A binder for this site has to cover leucines and aromatic rings while also accommodating the acidic side chains among them and the polar groups of a neighbouring loop. The target is an HTH merR-type domain-containing protein from Lactobacillaceae, possibly just one domain of it, and the binder is a nanobody. Every structure and binding outcome here is a computational prediction, not a measurement.

Target sequence: MAYSIGQVAEKTGLSSYTLRYYDKEGLMPFVHRGNGGRREFTENDMDFVDLISCLKETGMSLKEIRDFVKYVNGRQYYFGRTISYV

Starting nanobody: QVQLQESGGGLVQAGGSLRLSCAASGTTQNIFLMGWYRQAPGKERELVAGIIVEIFITYADSVKSRFTISRDNAKNTVYLQMNSLKPEDTAVYYCAAIVYDRRYKLYWGQGTQVTVSS

Here is the predicted structure of the unmutated complex.
């Protein structure tokens, strides 16, 4: 199931502005665009957005979070309910 | 709920060493991250070291080669070995855990004071 950026904002409690900011800063490179060019978030993507927010709350810098995202994206780790890829 | 308990802080002279421990208790099944953060007076909290999914380890540039993070999964405990301590390492050190339970949640310990005298 795919979620729009507005639906992700509602479910996570984040603003659409915050989500677009994360996108522009390269924190969500794994989120695909569907028909019409809109971001389509999976449930795993939504969990990953929550994780990014936790990392920012700890005081992690944008650079540190990007390094983390690049590492897990290259190894296909997913930080959701049950899925990990190596 | 997850509870984090830090120990091992204290007063030490510059060049000395300390080892911090953080034990996680409660619902600890899906711990994604355990790490150490510090906050000096008048400064923002900053990452010191973290272990993510057992294989991604990161350090702040200011502590690289001097500090080592490790984890004992059987005890749900993370350690921070701090060598060659400097006065600028003086801070309250906090353990943090990010745990998945329906969604990601962040937990903090109460903190342990590390004071490095010159």
């Amino acid at each position: 199931m795919a979620y729009s950026i507005g639906q992700v904002a509602e479910k996570t409690g984040l603003s659409s502005y915050t989500l677009r900011y994360y996108d522009k800063e390269g924190l969500m490179p794994f989120v695909h665009r569907g028909n019409g060019g809109r971001r389509e978030f999976t449930e795993n993507d939504m969990d990953f957005v929550d994780l990014i927010s936790c990392l920012k709350e700890t005081g992690m810098s944008l650079k540190e979070i990007r390094d983390f995202v690049k590492y897990v994206n290259g190894r296909q780790y997913y930080f959701g309910r049950t899925i990990s890829y190596v | 709920q997850v509870q984090l308990q830090e120990s091992g802080g204290g007063l030490v002279q510059a060049g000395g060493s300390l080892r911090l421990s953080c034990a996680a208790s409660g619902t600890t099944q899906n711990i994604f991250l355990m790490g150490w953060y510090r906050q000096a007076p008048g400064k923002e909290r900053e990452l010191v070291a973290g272990i993510i999914v057992e294989i991604f380890i990161t350090y702040a540039d200011s502590v690289k080669s001097r500090f080592t993070i490790s984890r004992d999964n059987a005890k749900n405990t993370v350690y921070l070995q701090m060598n060659s301590l400097k006065p600028e390492d003086t801070a309250v050190y906090y353990c943090a855990a990010i745990v998945y339970d329906r969604r990601y949640k962040l937990y903090w310990g109460q903190g342990t004071q590390v004071t490095v005298s010159s």

Numbering runs sequentially along each chain and follows no antibody scheme. At the start, the nanobody's CDR1 and CDR2 loops meet target Leu51, Phe68, Tyr71, Tyr77 and Phe79, while CDR3 lies along the target helix from Asp47 to Thr58. Each mutant carries swaps in the nanobody and is compared with the parent, the best design so far.

## Mutant 1

Given I52V/F56L/L106R, predicted binding drops sharply. In the parent, CDR2 residues Ile52 and Phe56 both touch target Phe68, and CDR3 Leu106 rests on target Glu57 and Thr58. The mutant shrinks the first two, puts a charge on the third and yields no reliable pose, so the cause cannot be traced.

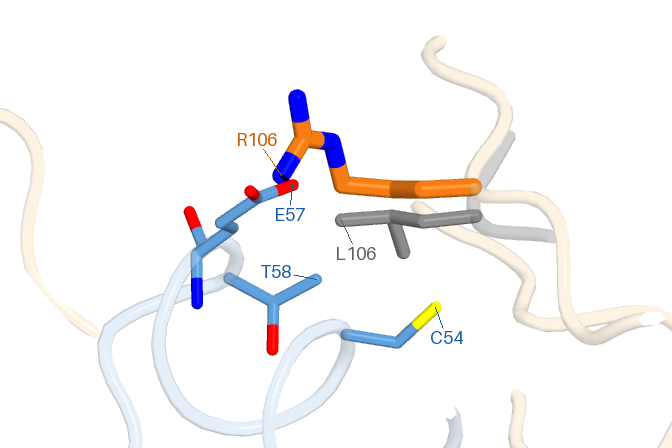
Close-up of L106R by target Cys54, Glu57 and Thr58, with the old side chain gray, the new one orange and target residues blue. Each close-up shows one of several predicted models, with close polar atoms joined by dashes; the text counts only contacts that most of the models share.

## Mutant 2

F32L/I52L/T58I is modelled as a binder equivalent to the parent. Trading the CDR1 ring for leucine keeps target Leu51 but gives up Phe68 and Phe79. In CDR2, Leu52 adds target Leu55 and Ile58 reaches target Glu64, so gains and losses may cancel.

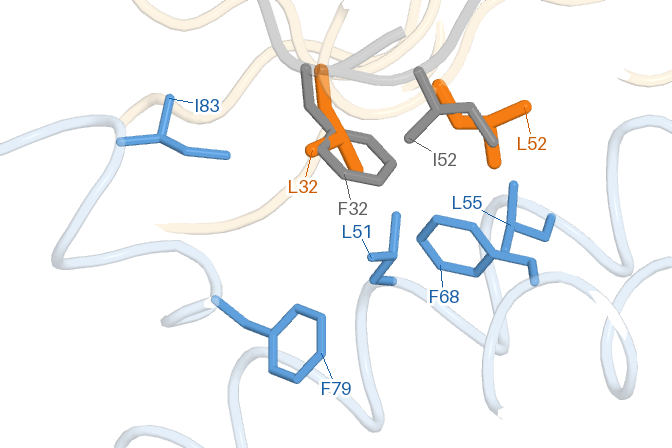
Close-up of F32L/I52L with target Leu51, Leu55, Phe68 and Phe79.

## Mutant 3

For F32D/I52L/V99T/Y104P, predicted affinity stays level. The pose shifts, and binder Asp32 only grazes target Gly80 and Thr82. In CDR3, Pro104 keeps the tyrosine's contacts with target Asp50 and Leu51 and trades Asp47 for Phe79, while binder position 99 stays clear of the target. Neither ring, at binder 32 or 104, appears essential.

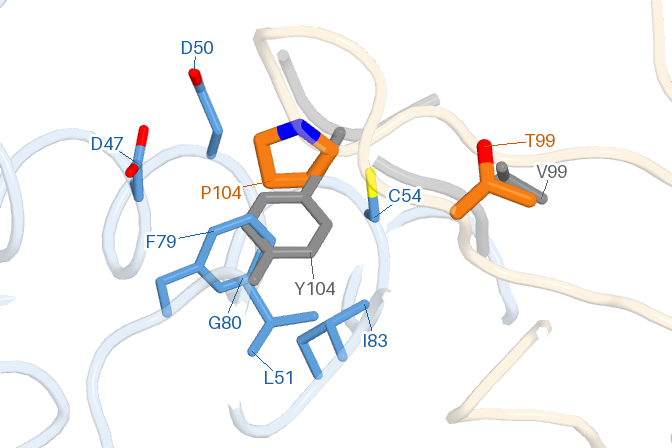
Close-up of Y104P/V99T with target Asp47, Asp50, Leu51 and Phe79.

## Mutant 4

Predicted affinity class for F32I/F56L/Y104I: unaltered. Binder Ile32 retains only target Phe79, but Leu56 still covers target Phe68 and Tyr71. Binder Ile104 keeps the tyrosine's partners and adds target Phe79, while binder Tyr100 loses its hydrogen bond to target Asp47. Aliphatic side chains can apparently replace these rings.

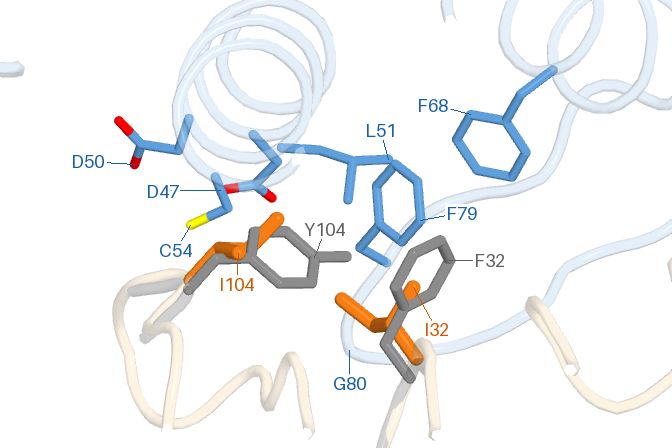
Close-up of Y104I/F32I with target Asp50, Leu51, Phe68 and Phe79.

## Mutant 5

With Y104S/L106K, computed binding falls steeply. Two CDR3 side chains that lay against the target helix give way to a small polar one and a charged one, and no dependable pose emerges. Lost nonpolar cover is a plausible cause, though either swap could be responsible.

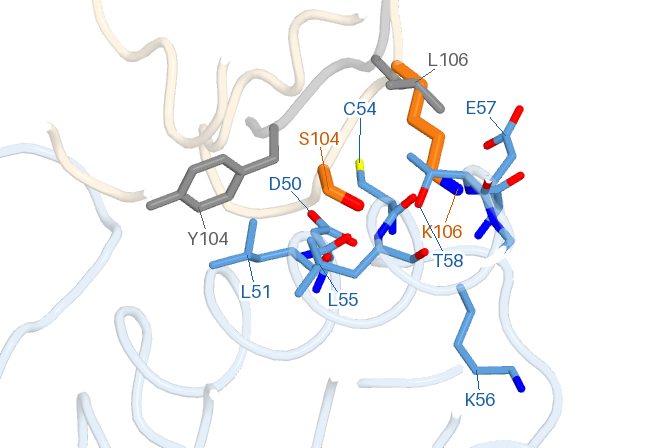
Close-up of Y104S/L106K laid onto the parent's pose, with target Asp50, Leu51, Glu57 and Thr58.

## Mutant 6

F56Y/Y104L behaves in the prediction as an improved binder. Its Tyr56 keeps target Phe68 and Tyr71, and its Leu104 keeps target Asp50 and Leu51 while leaving Asp47. Binder Ile52 now reaches target Met60 and binder Val53 reaches target Phe68, although binder Phe32 leaves Phe68 and binder Tyr100 leaves target Asp47. CDR2 may sit better, but neither swap is isolated. This mutant becomes the parent.

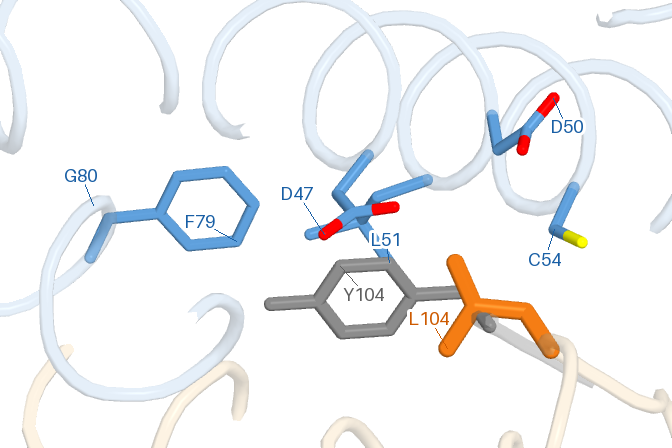
Close-up of Y104L with target Asp47, Asp50 and Leu51.

## Mutant 7

For T58I/Y100F/L104P, expected affinity falls. Binder Ile58 meets target Glu64, Pro104 keeps the leucine's partners, and position 100 has no lasting contact with either ring. The losses lie elsewhere: CDR2 gives up its new contacts with target Met60 and Phe68, and binder Phe32 trades target Phe79 for Phe68. A change in CDR3 shape might be felt across the interface.

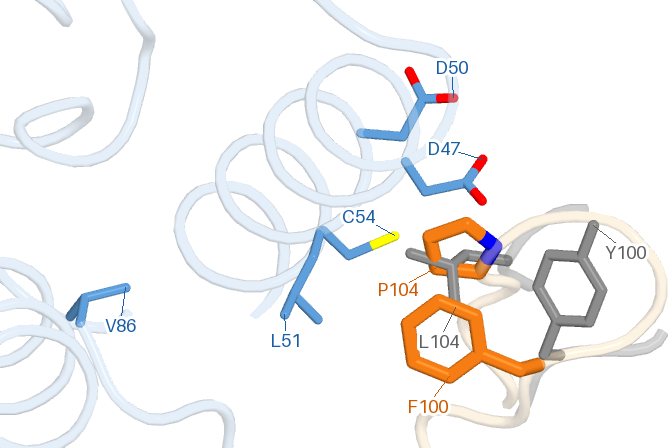
Close-up of L104P/Y100F with target Asp47, Asp50 and Leu51.

## Mutant 8

Computed affinity class for I52L/V53I: unchanged. Binder Leu52 stays on target Phe68 and exchanges Met60 for Leu55. The longer Ile53 adds target Tyr77 to its contact with Phe68. These conservative CDR2 swaps rearrange the nonpolar packing without evident benefit.

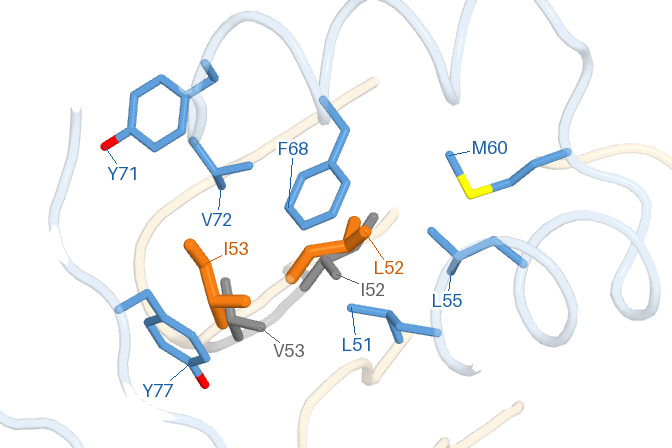
Close-up of V53I/I52L with target Leu55, Met60, Phe68 and Tyr77.

## Mutant 9

Given F32D/I52L/V53I, predicted binding rises. Binder Asp32 gives up the phenylalanine's contact with target Leu51, keeps Phe79 and hydrogen-bonds to Tyr77, while binder Ile53 spans target Phe68, Tyr71 and Tyr77. In CDR3, Tyr100 gains target Gly80 and Arg103 bonds to the backbone of target Thr12.

Only F32D separates this from mutant 8, so it makes the difference in this setting, probably by giving the target tyrosine a polar partner. That bond was absent in mutant 3, which also had Asp32. All three swaps are carried forward.

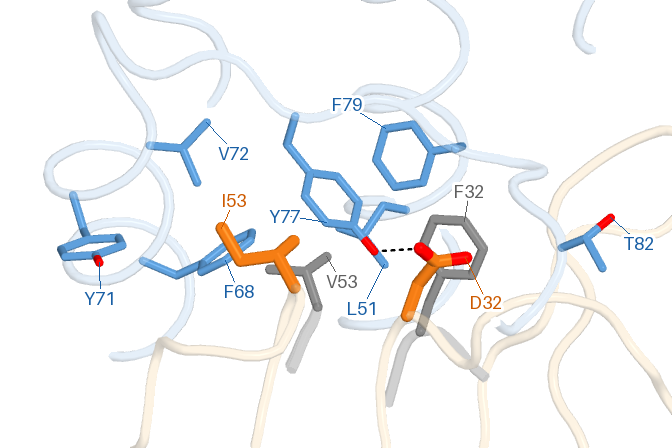
Close-up of V53I/F32D with target Phe68, Tyr71, Tyr77 and Phe79.

## Mutant 10

D32H/Y56F/Y100R is modelled as a compromised binder. The pose moves, and binder His32 leaves target Tyr77 and Phe79 for Val86. Binder Arg100 abandons target Phe79 and Gly80 to form a salt bridge with Asp47, while binder Phe56 keeps the tyrosine's partners and adds target Asp67. The new charge pair seemingly cannot make up for the lost hold on the target loop.

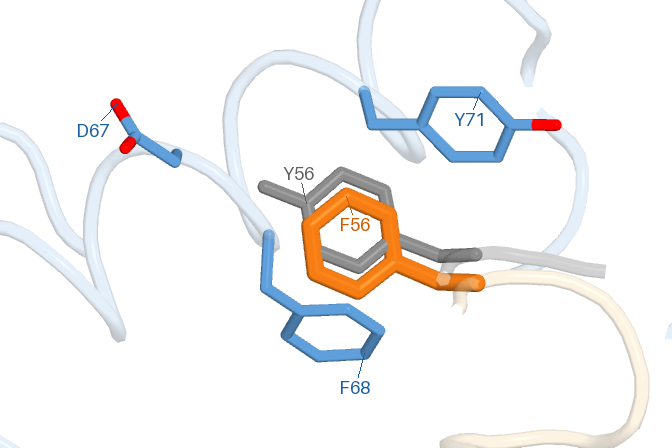
Close-up of Y56F with target Asp67, Phe68 and Tyr71.

## Mutant 11

For Y56V/R103L/L104S/L106F, predicted affinity falls far below the parent's. The swaps remove the binder ring beside target Phe68 and Tyr71, the salt bridge to target Asp50 and the leucine on target Leu51, and add bulk by target Thr58. No trustworthy pose remains to separate these effects.

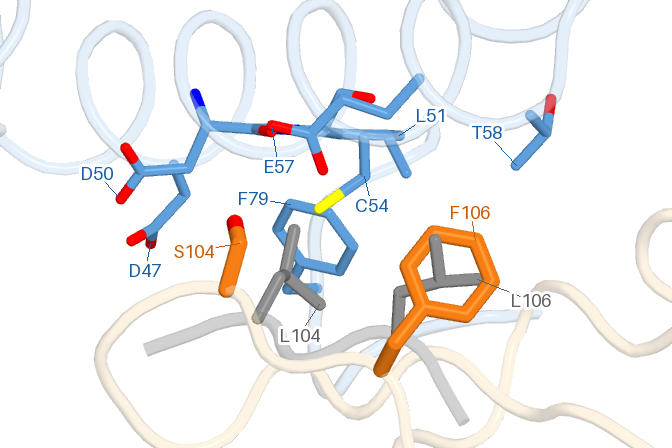
Close-up of L104S/L106F with target Asp50, Leu51, Glu57 and Thr58.

## Mutant 12

Expected affinity class for Y100F/L104P: compromised. Binder Phe100 moves from target Phe79 and Gly80 to Asp47, and binder Pro104 keeps target Asp50 but trades Leu51 and Phe79 for Cys54. Binder Asp32 also loses packing against target Tyr77. This pair fares poorly in mutant 7 too, yet proline is tolerated alongside Tyr100 in mutant 3, so proline alone may not be the problem.

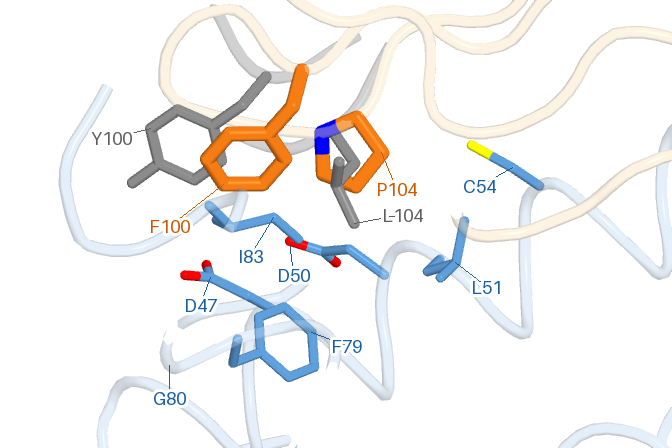
Close-up of L104P/Y100F with target Asp47, Asp50, Leu51 and Phe79.

## Mutant 13

With Y56T/I98L/L106I, modelled binding drops heavily. Binder Thr56 loses target Phe68 and Tyr71, Leu98 loses target Leu51, and Ile106 merely brushes target Thr58. The pose shifts, and framework residues lose contacts with target Thr58, Met60 and Glu64. Threonine is probably too short to replace the ring, but all three positions lose packing together.

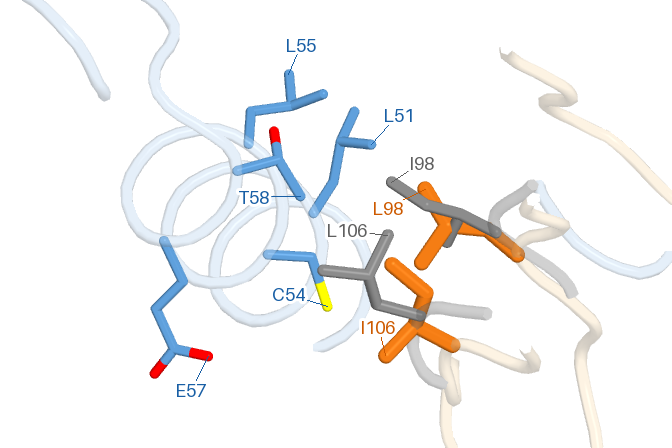
Close-up of I98L/L106I with target Leu51, Cys54, Glu57 and Thr58.

## Mutant 14

D32L/I55T/R103G is predicted to be equivalent to the parent. Binder Leu32 forfeits the hydrogen bond but packs against target Leu51, Tyr77 and Phe79, and binder Thr55 replaces packing on target Tyr71 with a hydrogen bond. Binder Gly103 loses the arginine's links to target Thr12 and Asp50. That salt bridge looks dispensable here, though the new contacts may compensate.

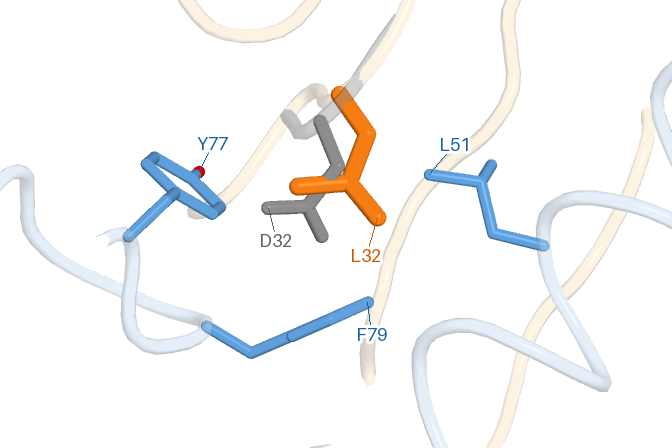
Close-up of D32L with target Leu51, Tyr77 and Phe79.

## Mutant 15

For L33S/I55V/T58I/R102G, computed affinity rises. Binder Ile58 packs against target Glu64 where threonine made no lasting contact, and Val55 stays on target Tyr71. Binder positions 33 and 102 have little or no contact before or after. Elsewhere, binder Leu52 gains target Met60, Ile53 gains target Phe79 and Leu106 gains target Cys54, suggesting a closer overall fit. No single swap can take the credit, and T58I has appeared before without a gain. All four pass into the new parent.

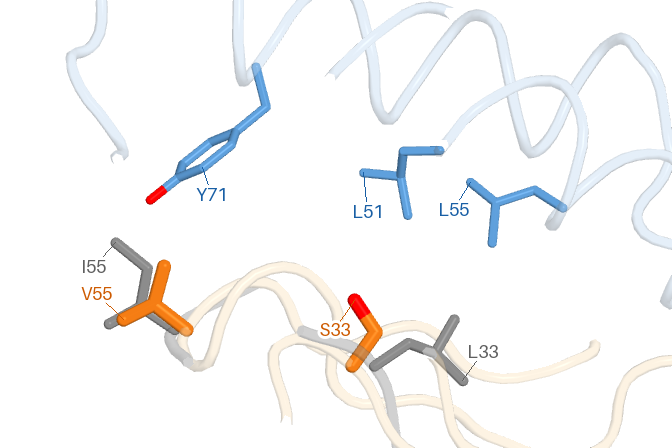
Close-up of I55V/L33S with target Leu51, Leu55 and Tyr71.

## Mutant 16

Predicted affinity class for E54W/V55I/Y100L: unaltered. Binder Trp54 loses the glutamate's contact with target Tyr77 and its salt bridge to Arg81, and CDR1 loses hydrogen bonds to the same target loop. Binder Ile55 stays on target Tyr71. Binder Leu100 trades target Phe79 for Arg81, to which binder Gly102 now bonds through its backbone, so CDR3 may make up the loss.

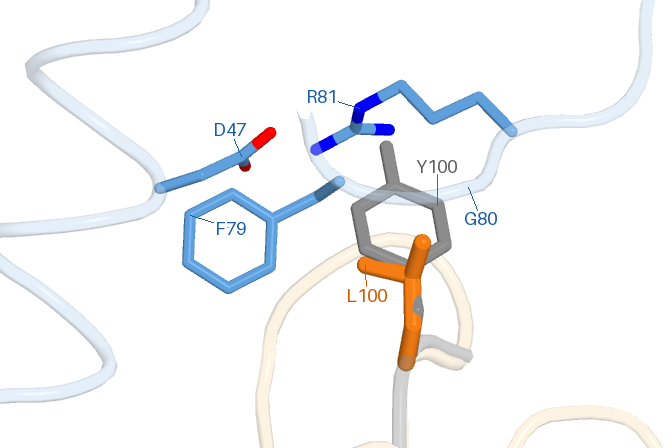
Close-up of Y100L with target Phe79, Gly80 and Arg81.

## Mutant 17

Given E54W/L106F, expected binding drops sharply. Binder Trp54 again sheds the salt bridge, and the CDR1 bonds go with it. Binder Phe106 keeps only target Thr58, losing Cys54 and Glu57. As mutant 16 tolerates E54W, a poorly fitting ring at 106 is the likelier cause, although this mutant also lacks that one's possible compensation.

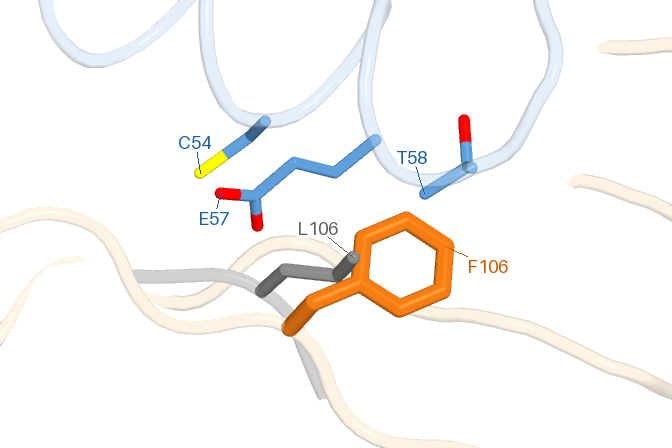
Close-up of L106F with target Cys54, Glu57 and Thr58.

## Mutant 18

T28L/D32L/E54D behaves as a weaker binder in the prediction. All three positions lose their hold on the target: binder 28 its backbone bond to Ile83, 32 its contacts with Tyr77 and Phe79, and 54 its salt bridge to Arg81. Binder Asn30 also lets go of that loop. Aspartate keeps the charge at 54 but may lack the reach. Since mutant 14 tolerates Leu32, the combined loss probably matters.

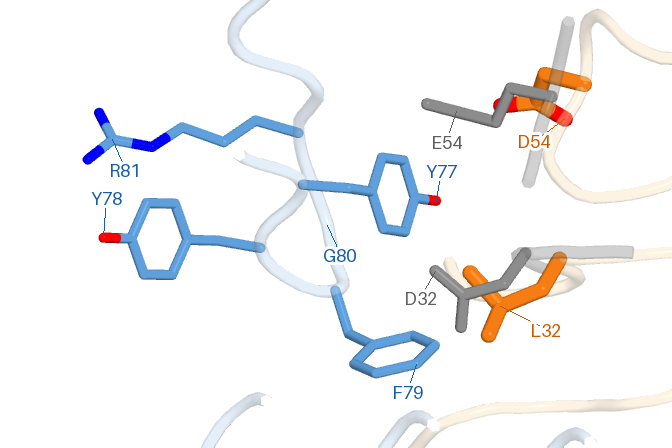
Close-up of D32L/E54D with target Tyr77, Phe79 and Arg81.

## Mutant 19

For R103K/L106V, modelled affinity stays level. Binder Lys103 only skims target Thr12 and Asp50, again suggesting that the arginine's bonds are optional. Binder Val106 preserves the leucine's contacts with target Cys54, Glu57 and Thr58, so a smaller aliphatic side chain can serve here.

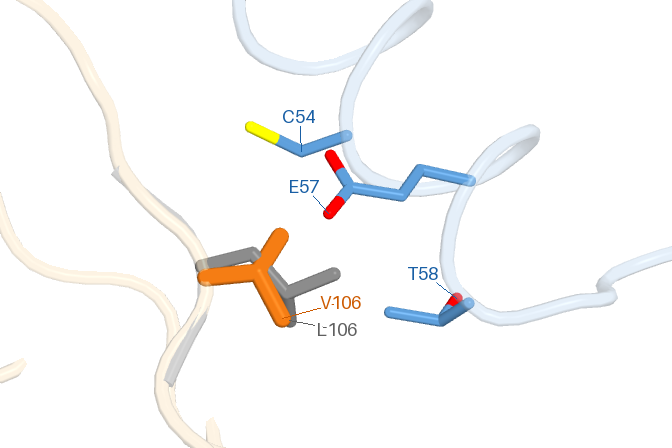
Close-up of L106V with target Cys54, Glu57 and Thr58.

## What the predictions favor

The best design is mutant 15, which carries F32D/L33S/I52L/V53I/I55V/F56Y/T58I/R102G/Y104L. It is predicted to bind far better than the starting nanobody, with a confidently modelled interface.

Final nanobody: QVQLQESGGGLVQAGGSLRLSCAASGTTQNIDSMGWYRQAPGKERELVAGILIEVYIIYADSVKSRFTISRDNAKNTVYLQMNSLKPEDTAVYYCAAIVYDGRLKLYWGQGTQVTVSS

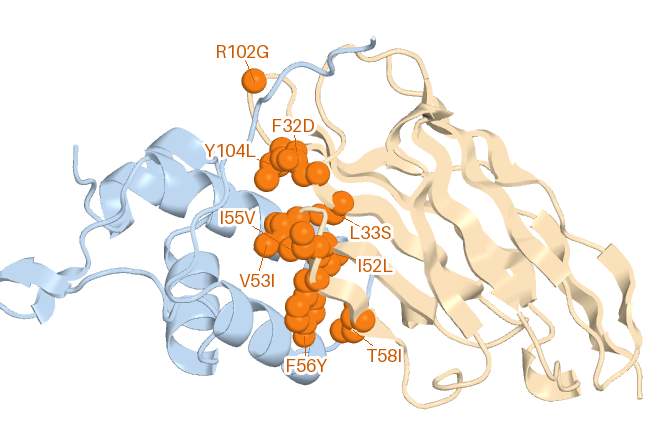
The whole final complex, with the target pale blue, the binder pale orange and side chains that differ from the start as orange spheres.

The predictions favor nonpolar CDR2 cover over target Leu55, Met60, Phe68 and Tyr71, supplied by binder Leu52, Ile53, Val55 and Tyr56. Position 56 accepts a ring or leucine, whereas valine and threonine appear only in much poorer mutants.

Along the target helix from Asp50 to Thr58, they favor binder Ile98, Leu104 and Leu106, with framework Tyr37 and Trp108 against target Thr58. Binder position 106 looks the most selective. Valine is tolerated, but every mutant with arginine, lysine, phenylalanine or even isoleucine there is predicted to be far weaker, always alongside other swaps.

At the target loop from Tyr77 to Ile83, they favor polar partners: binder Asp32 and Asn30 for target Tyr77, binder Glu54 for target Arg81, and backbone bonds from CDR1. Some of these can be exchanged when other contacts appear, and the bridge from binder Arg103 to target Asp50 seems optional. The changes to avoid are charge or a ring at binder 106, serine at 104, Phe100 paired with Pro104, and giving up the loop contacts with little to replace them.